# Recognition of a Clostridial GntR Regulator by a Helical Minibinder

The target is a transcriptional regulator of the GntR family from Clostridium, and the sequence used may represent only one domain. The site considered here spans helices, loops and a little strand, presenting a mixture of charged, polar and hydrophobic side chains.

Target sequence: MNIIINFESDVPIYIQIRNEIVKGIASGNLEDGYSLPSVRAFAEDIGINMHTVNKAYNMLKSEGYIVLDRRHGAFVSVSRISEEDEKRFNDELRVIVSSCLAKGMKKEDIVSIVQSICNEMRGENE

Starting binder, 70 residues: NKKEKKKKKKLKKYEKLNKKENKKYEEYVEQFDEFVKKNGASDEDIEAFEAFLKKKADEYQEKVDAIMRQ

In silico complex, binder last:
Amino acid sequence: MNIIINFESDVPIYIQIRNEIVKGIASGNLEDGYSLPSVRAFAEDIGINMHTVNKAYNMLKSEGYIVLDRRHGAFVSVSRISEEDEKRFNDELRVIVSSCLAKGMKKEDIVSIVQSICNEMRGENE
Amino acid sequence: NKKEKKKKKKLKKYEKLNKKENKKYEEYVEQFDEFVKKNGASDEDIEAFEAFLKKKADEYQEKVDAIMRQ
């Protein structure tokens, strides 16, 4: 599992880790049941603090993307989408679409971008 | 210049914090592992340790945020 961290980004490192894992799940690179590295192994591999990895794993657990089993470690297990998830996703999309429209993008171009992103997925392990 | 000097000071603080907190994290895990070897661990013991680590990670992030705001 290759994750590149941008230490100069305004995005907190634990958010960057969360985002990369979610993208890996969506693309099918991290299948359901995939065993994530231990907090120590992950922190050593990418050169960050173990607290940061632990925070990212707990965030992924709370958002329903992984199970953190005390005896078996962390593994990918995606829960069913909730009403809270749907509201959050909708709210985030509204801000992005509004930004695009404010910059003069046409509806057709915005829809095409979303379709292109979805088409990158094969649909096997989403 | 002042801007570069301030950025270098932030980075030094961050690196010092990371080294210290990584050592603490390892000590917490080692102490819990020693407890488990001696006594075993109930589900409640494991949950309490996980909650402790989560709290420490939140505290660490607050320290990181404070450094970055300077």

All structures and outcomes are computed rather than measured, with changes in binding inferred from how a model scores each interface. Each mutant is compared with its parent, the best design up to that point. The starting binder has no reliably predicted placement on the target. Residues belong to the binder unless assigned to the target.

## 1. p.Lys54Glu + p.Gln61Met

This mutant scores level with the parent. Both mutations lie in helix 2, one reversing a charge and the other replacing an amide with a thioether. The binder's placement stays uncertain, and neither is kept.

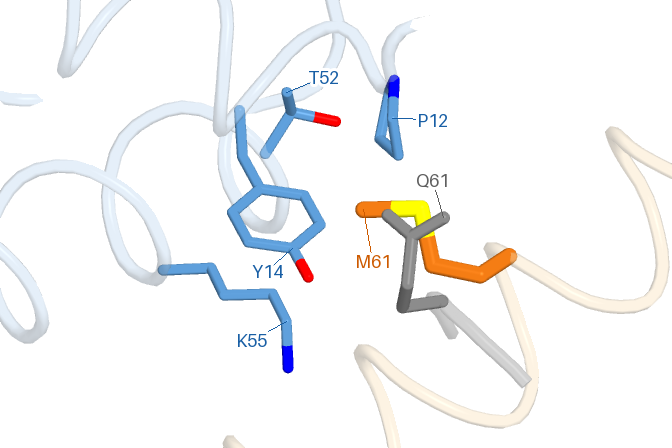
The p.Gln61Met site with target Pro12, Tyr14, Thr52 and Lys55; the old side chain is gray, the new one orange and target residues blue. These views use one predicted model apiece and draw its polar contacts as dashes; the text follows the consensus of the predictions, so the two can differ.

## 2. p.Tyr28Phe

Predicted binding is essentially unchanged by p.Tyr28Phe. The helix 1 residue keeps its ring and loses its hydroxyl, but neither form has a dependable target contact. Tyr28 stays.

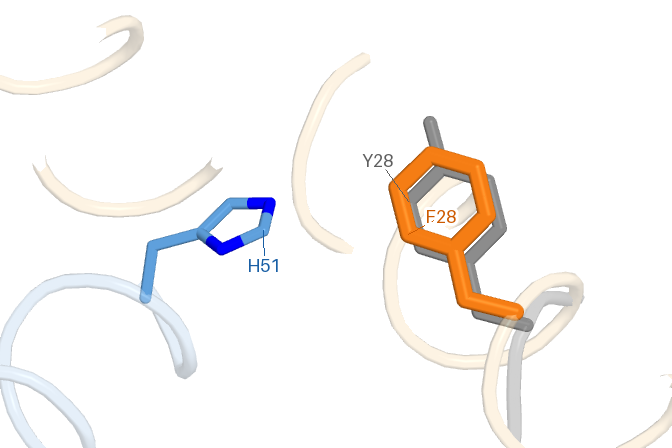
The p.Tyr28Phe site with target His51.

## 3. p.Tyr60Leu + p.Gln61Tyr

Together these mutations are predicted to diminish binding. They effectively move an aromatic ring one position along helix 2 and remove an amide. With neither design reliably docked, contacts cannot explain the decline, and the pair is dropped.

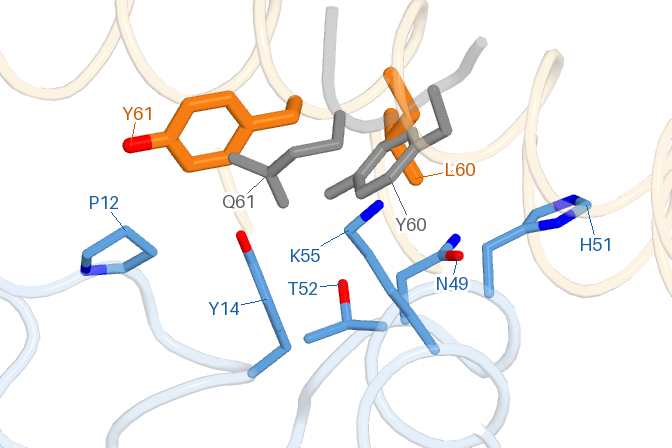
The p.Tyr60Leu and p.Gln61Tyr sites with target Tyr14, Asn49, His51, Thr52 and Lys55.

## 4. p.Asp58Glu

The mutant scores about the same as the parent. Glutamate extends this helix 2 carboxylate by a methylene group without settling the binder's position, so Asp58 remains.

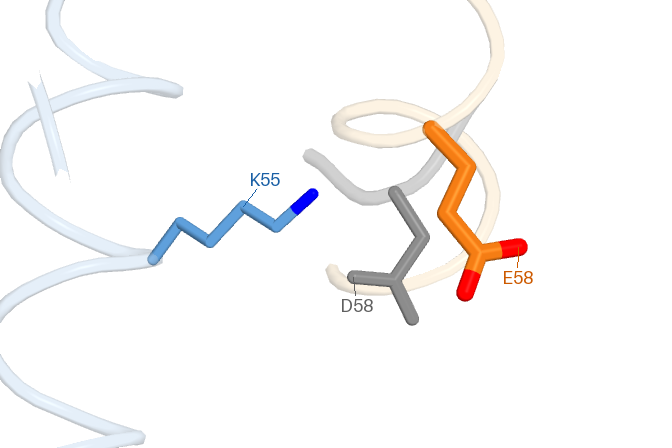
The p.Asp58Glu site with target Lys55.

## 5. p.Ile46Asp + p.Glu50Tyr

This pair leaves predicted binding about where it was, although helix 2 now makes identifiable contacts. Asp46 rests against target Arg70 and forms a salt bridge with it. Tyr50 lies along target Leu68, Asp69 and Arg70, hydrogen bonding to the arginine's backbone. Plausible local chemistry does not ensure a better interface overall, and the parent is retained.

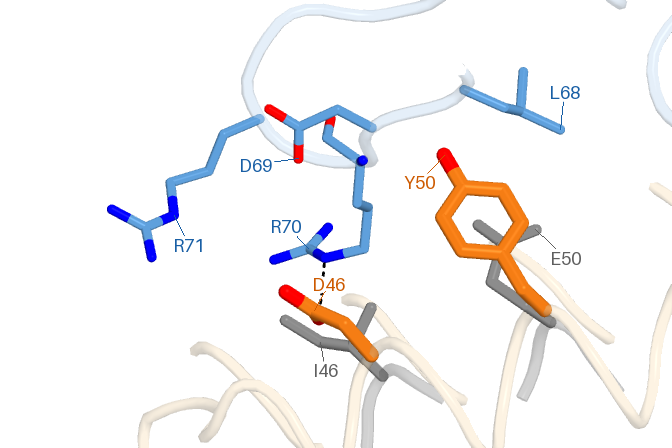
The p.Ile46Asp and p.Glu50Tyr sites with target Leu68, Asp69, Arg70 and Arg71.

## 6. p.Asn18Leu + p.Tyr25Ile

The double mutant scores below the parent and is discarded. Aliphatic side chains replace two helix 1 residues capable of hydrogen bonding. That loss may matter, but no trustworthy docking is available to support the idea.

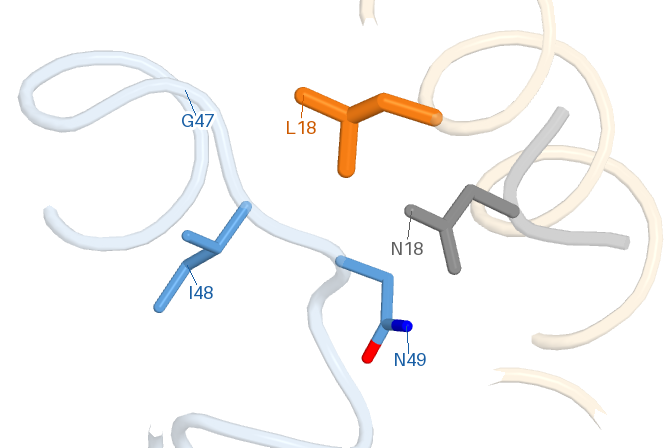
The p.Asn18Leu site with target Gly47, Ile48 and Asn49.

## 7. p.Glu21Arg + p.Lys56Arg

Placing an arginine in each helix is predicted to diminish binding. Position 21 switches from negative to positive, while position 56 stays positive. Repulsion from the target's basic residues is conceivable, though the placement is too uncertain to show it. Neither mutation is kept.

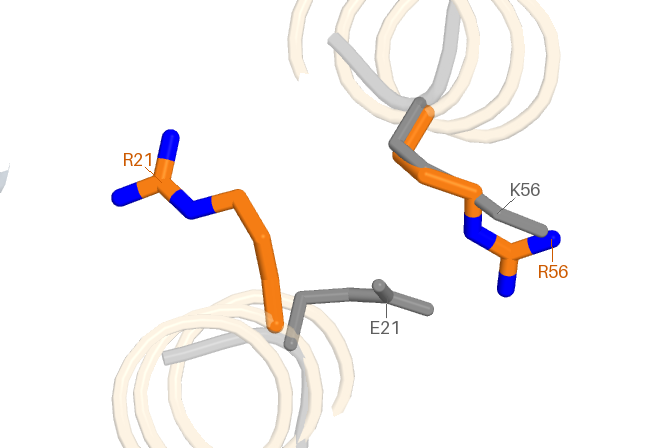
The p.Glu21Arg and p.Lys56Arg sites, with the old binder laid onto the new pose and no target residue near enough to draw.

## 8. p.Ile46Glu + p.Gln61Met

No appreciable change in binding is predicted. Helix 2 gains an acid at position 46, as in mutant 5, but this combination yields no defined contacts. The parent stands.

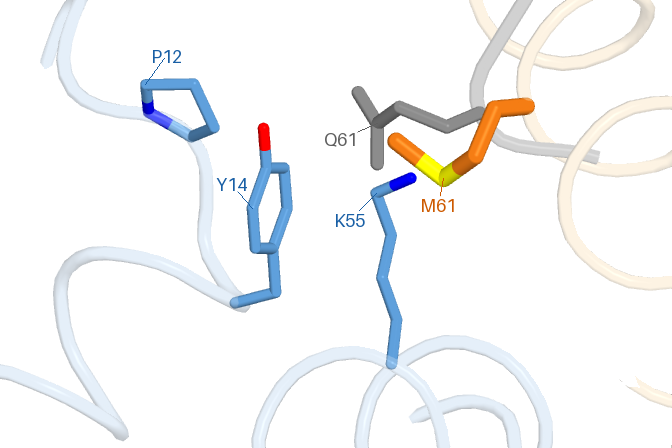
The p.Gln61Met site with target Pro12, Tyr14 and Lys55.

## 9. p.Leu53His

With p.Leu53His, the design scores below the parent. A polar imidazole replaces a hydrophobic side chain in helix 2 and might disturb the binder's own packing, though no reliable contacts explain the result. Leu53 stays.

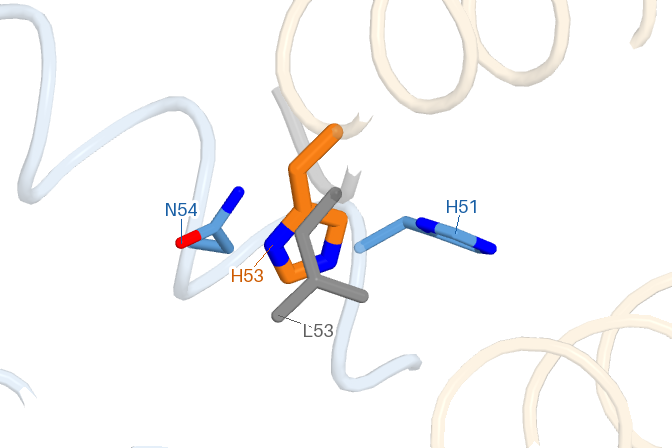
The p.Leu53His site with target His51 and Asn54.

## 10. p.Ala41Thr + p.Ile46Gln

These mutations have little effect on predicted binding. They add uncharged polar groups to the connecting loop and helix 2, leave the binding mode unresolved, and are not carried forward.

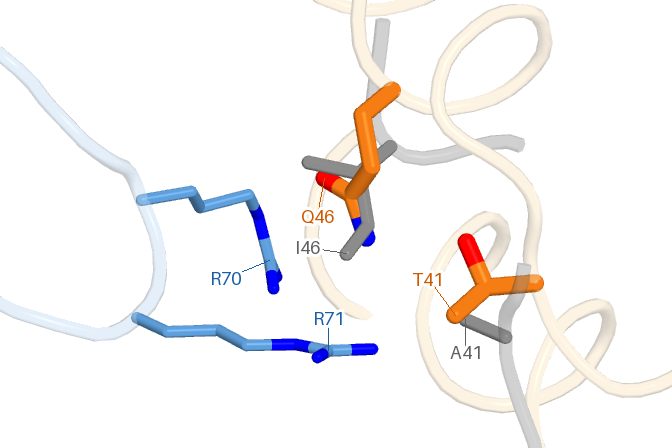
The p.Ala41Thr and p.Ile46Gln sites with target Arg70 and Arg71.

## 11. p.Leu53Ile + p.Lys54Glu

The mutant and parent score much alike. Isoleucine preserves hydrophobicity at position 53, and the neighboring charge reversal in helix 2 repeats that of mutant 1. Docking remains uncertain, and both are set aside.

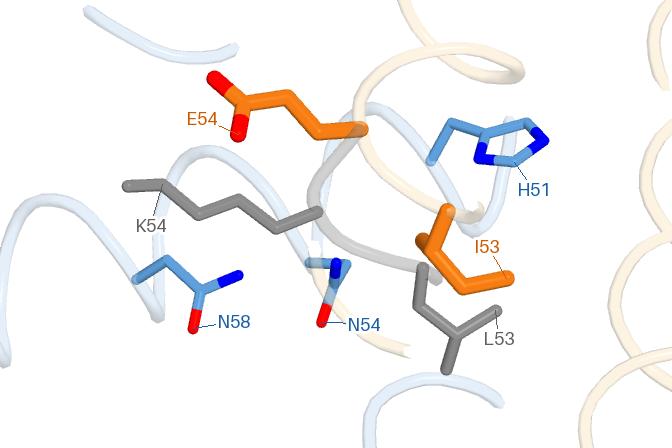
The p.Leu53Ile and p.Lys54Glu sites with target His51, Asn54 and Asn58.

## 12. p.Val29Asp

This single mutation is predicted to boost binding greatly. The binder now takes a defined position, in which Asp29 of helix 1 forms a salt bridge with target Arg70. Valine offers nothing to a guanidinium's charge, whereas a carboxylate complements it and can accept its hydrogen bonds. The pairing probably anchors the binder. Location seems to matter, since bridging the same arginine from position 46 brought mutant 5 no gain. This mutant becomes the parent.

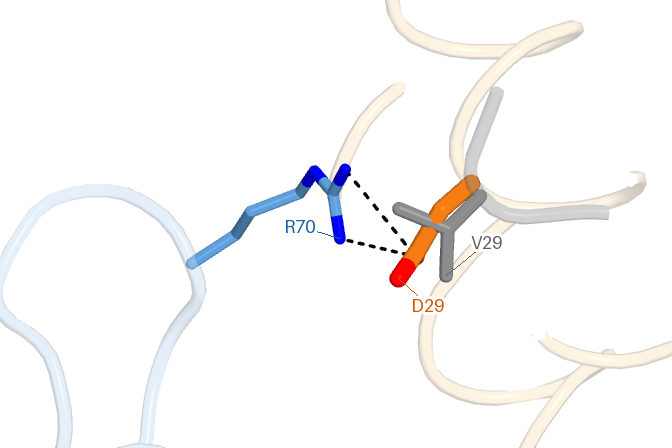
The p.Val29Asp site with target Arg70.

## 13. p.Glu50Leu + p.Ala57Met

The pair scores far below the parent, and the defined placement is lost. In the parent's helix 2, Glu50 touches target Asp69 and hydrogen bonds to the backbone of target Arg70, while Ala57 nestles against target His51 and Lys55. A leucine side chain cannot make that bond, and methionine may crowd a space that suits a small residue. Either could be responsible, and both are rejected.

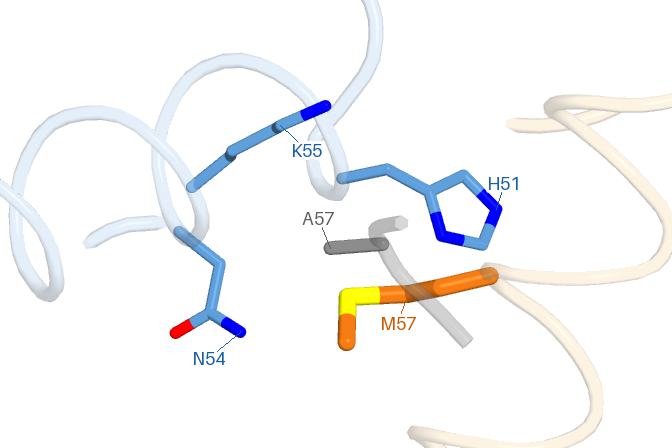
The p.Ala57Met site with target His51, Asn54 and Lys55.

## 14. p.Leu11Met + p.Asn18Ser

A large boost in binding is predicted for this helix 1 pair, which passes into the parent. Position 11 makes no persistent target contact as either residue. Asn18 packs against target Asn49 and hydrogen bonds to it in several ways. Ser18 keeps bonds through its own backbone and side chain, but gives up the packing and the bond to the target's backbone. The contacts thus do not explain the gain. Serine may fit more easily beside this loop, or Met11 may act indirectly.

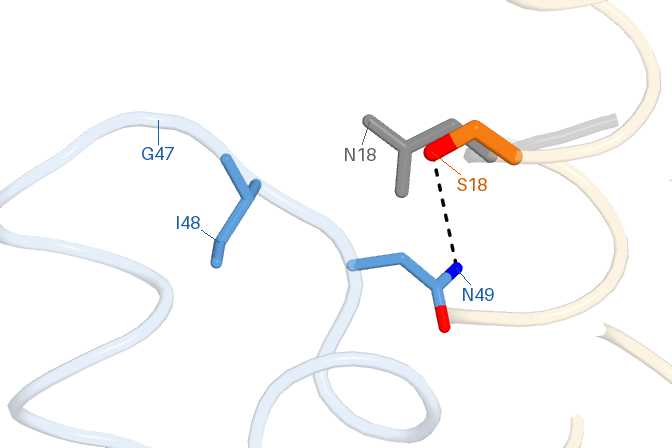
The p.Asn18Ser site with target Gly47, Ile48 and Asn49.

## 15. p.Ala57Ser + p.Gln61Glu

The mutant scores above the parent and replaces it. In helix 2, Ala57 only packs against target His51 and Lys55, whereas Ser57 both touches and hydrogen bonds to target His51 and Asn54. Glu61 preserves glutamine's contacts with target Tyr14 and Lys55, and adds packing and a hydrogen bond with target Thr52. Elsewhere, Asn22 loses a hydrogen bond to target Asn49. A compact hydroxyl and a carboxylate appear to suit this polar helix, though their contributions cannot be separated.

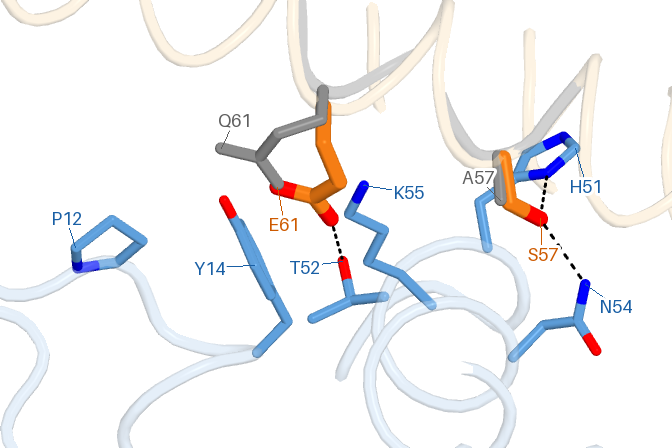
The p.Ala57Ser and p.Gln61Glu sites with target Tyr14, His51, Thr52, Asn54 and Lys55.

## 16. p.Asn22His

Predicted binding holds roughly steady with p.Asn22His. Like asparagine, histidine at this helix 1 position rests on target Asn49 and hydrogen bonds to the backbone of target Met50. It adds packing against that methionine, while Glu26 loses packing against target Arg40. The changes may offset each other, and Asn22 is retained.

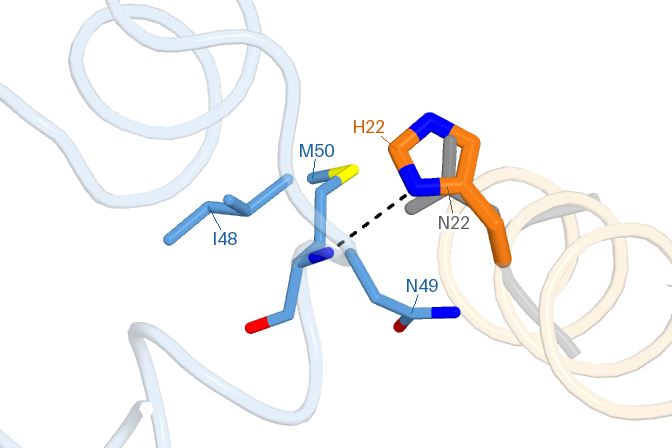
The p.Asn22His site with target Ile48, Asn49 and Met50.

## 17. p.Asp43Asn + p.Asp58Pro

This combination is predicted to diminish binding sharply, leaving no reliable docking. The parent's Asp43 and Asp58 form salt bridges with target Arg71 and Lys55, respectively. Both charges disappear, and proline, lacking a backbone amide hydrogen, may also distort helix 2. The mutant is discarded.

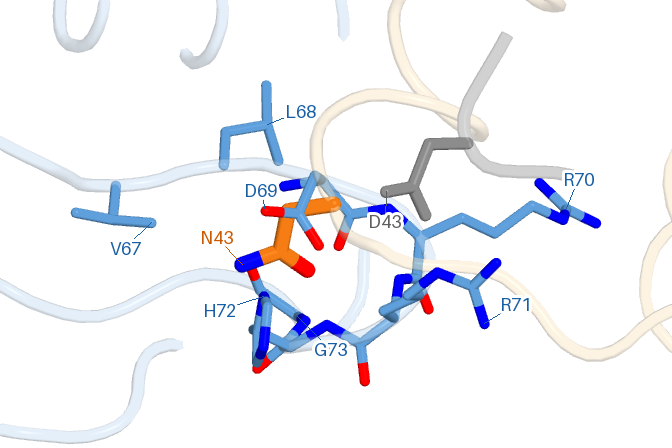
The p.Asp43Asn site, with the mutant laid onto the parent's pose, and target residues Val67 to Gly73.

## 18. p.Glu26Lys + p.Glu61Tyr

The pair scores below the parent and is dropped. Glu26 in helix 1 packs against target Arg40 and Met50 and forms a salt bridge with the arginine; Lys26 keeps only the methionine contact. Tyr61 reproduces glutamate's packing and its hydrogen bond to target Thr52. Tyr25 gains a hydrogen bond to target Asn54, and Tyr60 trades packing against target Asn49 for a hydrogen bond. Charge reversal beside Arg40 of the target is the likelier cause, although the loss of negative charge at position 61 may contribute.

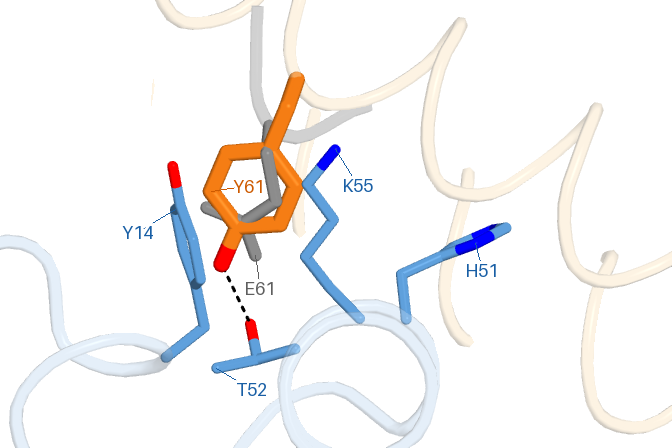
The p.Glu61Tyr site with target Tyr14, His51, Thr52 and Lys55.

## 19. p.Glu50Gln + p.Asp58Ser

This mutant scores on a par with the parent and is not adopted. Glu50 now only grazes target Asp69 and Arg70, whereas Gln50 packs against the former and hydrogen bonds to the latter's backbone. Ser58 replaces the salt bridge to target Lys55 with a hydrogen bond, and Ser57 gains contact with that lysine. Neutral polar residues thus seem tolerable here, suggesting that lost charge at position 58 alone does not explain mutant 17.

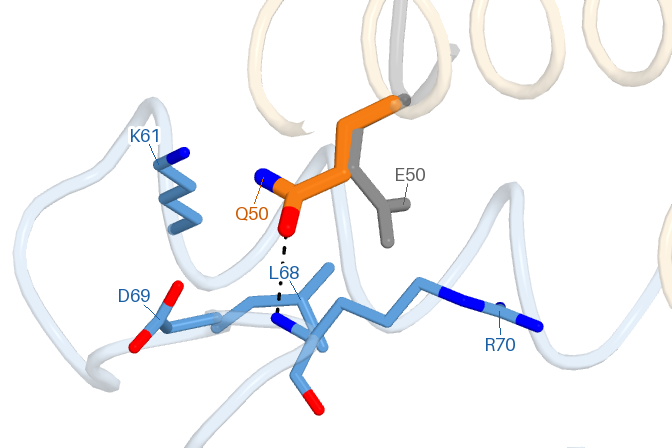
The p.Glu50Gln site with target Lys61, Leu68, Asp69 and Arg70.

## What the target asks of a binder

The best design is mutant 15, carrying p.Leu11Met + p.Asn18Ser + p.Val29Asp + p.Ala57Ser + p.Gln61Glu. It scores far above the start and has a confidently predicted interface.

Final binder: NKKEKKKKKKMKKYEKLSKKENKKYEEYDEQFDEFVKKNGASDEDIEAFEAFLKKKSDEYEEKVDAIMRQ

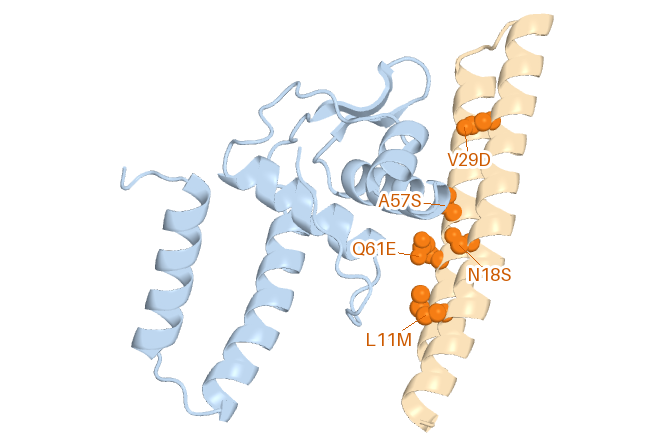
The final complex, with the target pale blue, the binder pale orange and side chains that differ from the start as orange spheres.

The predictions favor acids facing the target's basic residues. Asp29 has the clearest support and joins Asp33 in pairing with target Arg70, against which Phe32 and Phe49 pack. Glu26, Asp43 and Asp58 pair with target Arg40, Arg71 and Lys55, respectively.

Along the target's stretch from Asn49 to Lys55, the predictions favor hydrogen bonding side chains: small ones at positions 18 and 57, asparagine or histidine at 22, and glutamate at 61. Tyr25 supplies aromatic packing against target Val39, Met50, His51 and Asn54, and Tyr60 against target Asn49 and His51.

The modelled results argue against positive charge at positions 21 and 26, neutralizing Asp43, proline within helix 2, and large hydrophobic replacements at 50 and 57 together. These cautions come from paired mutations, so the share of each remains uncertain.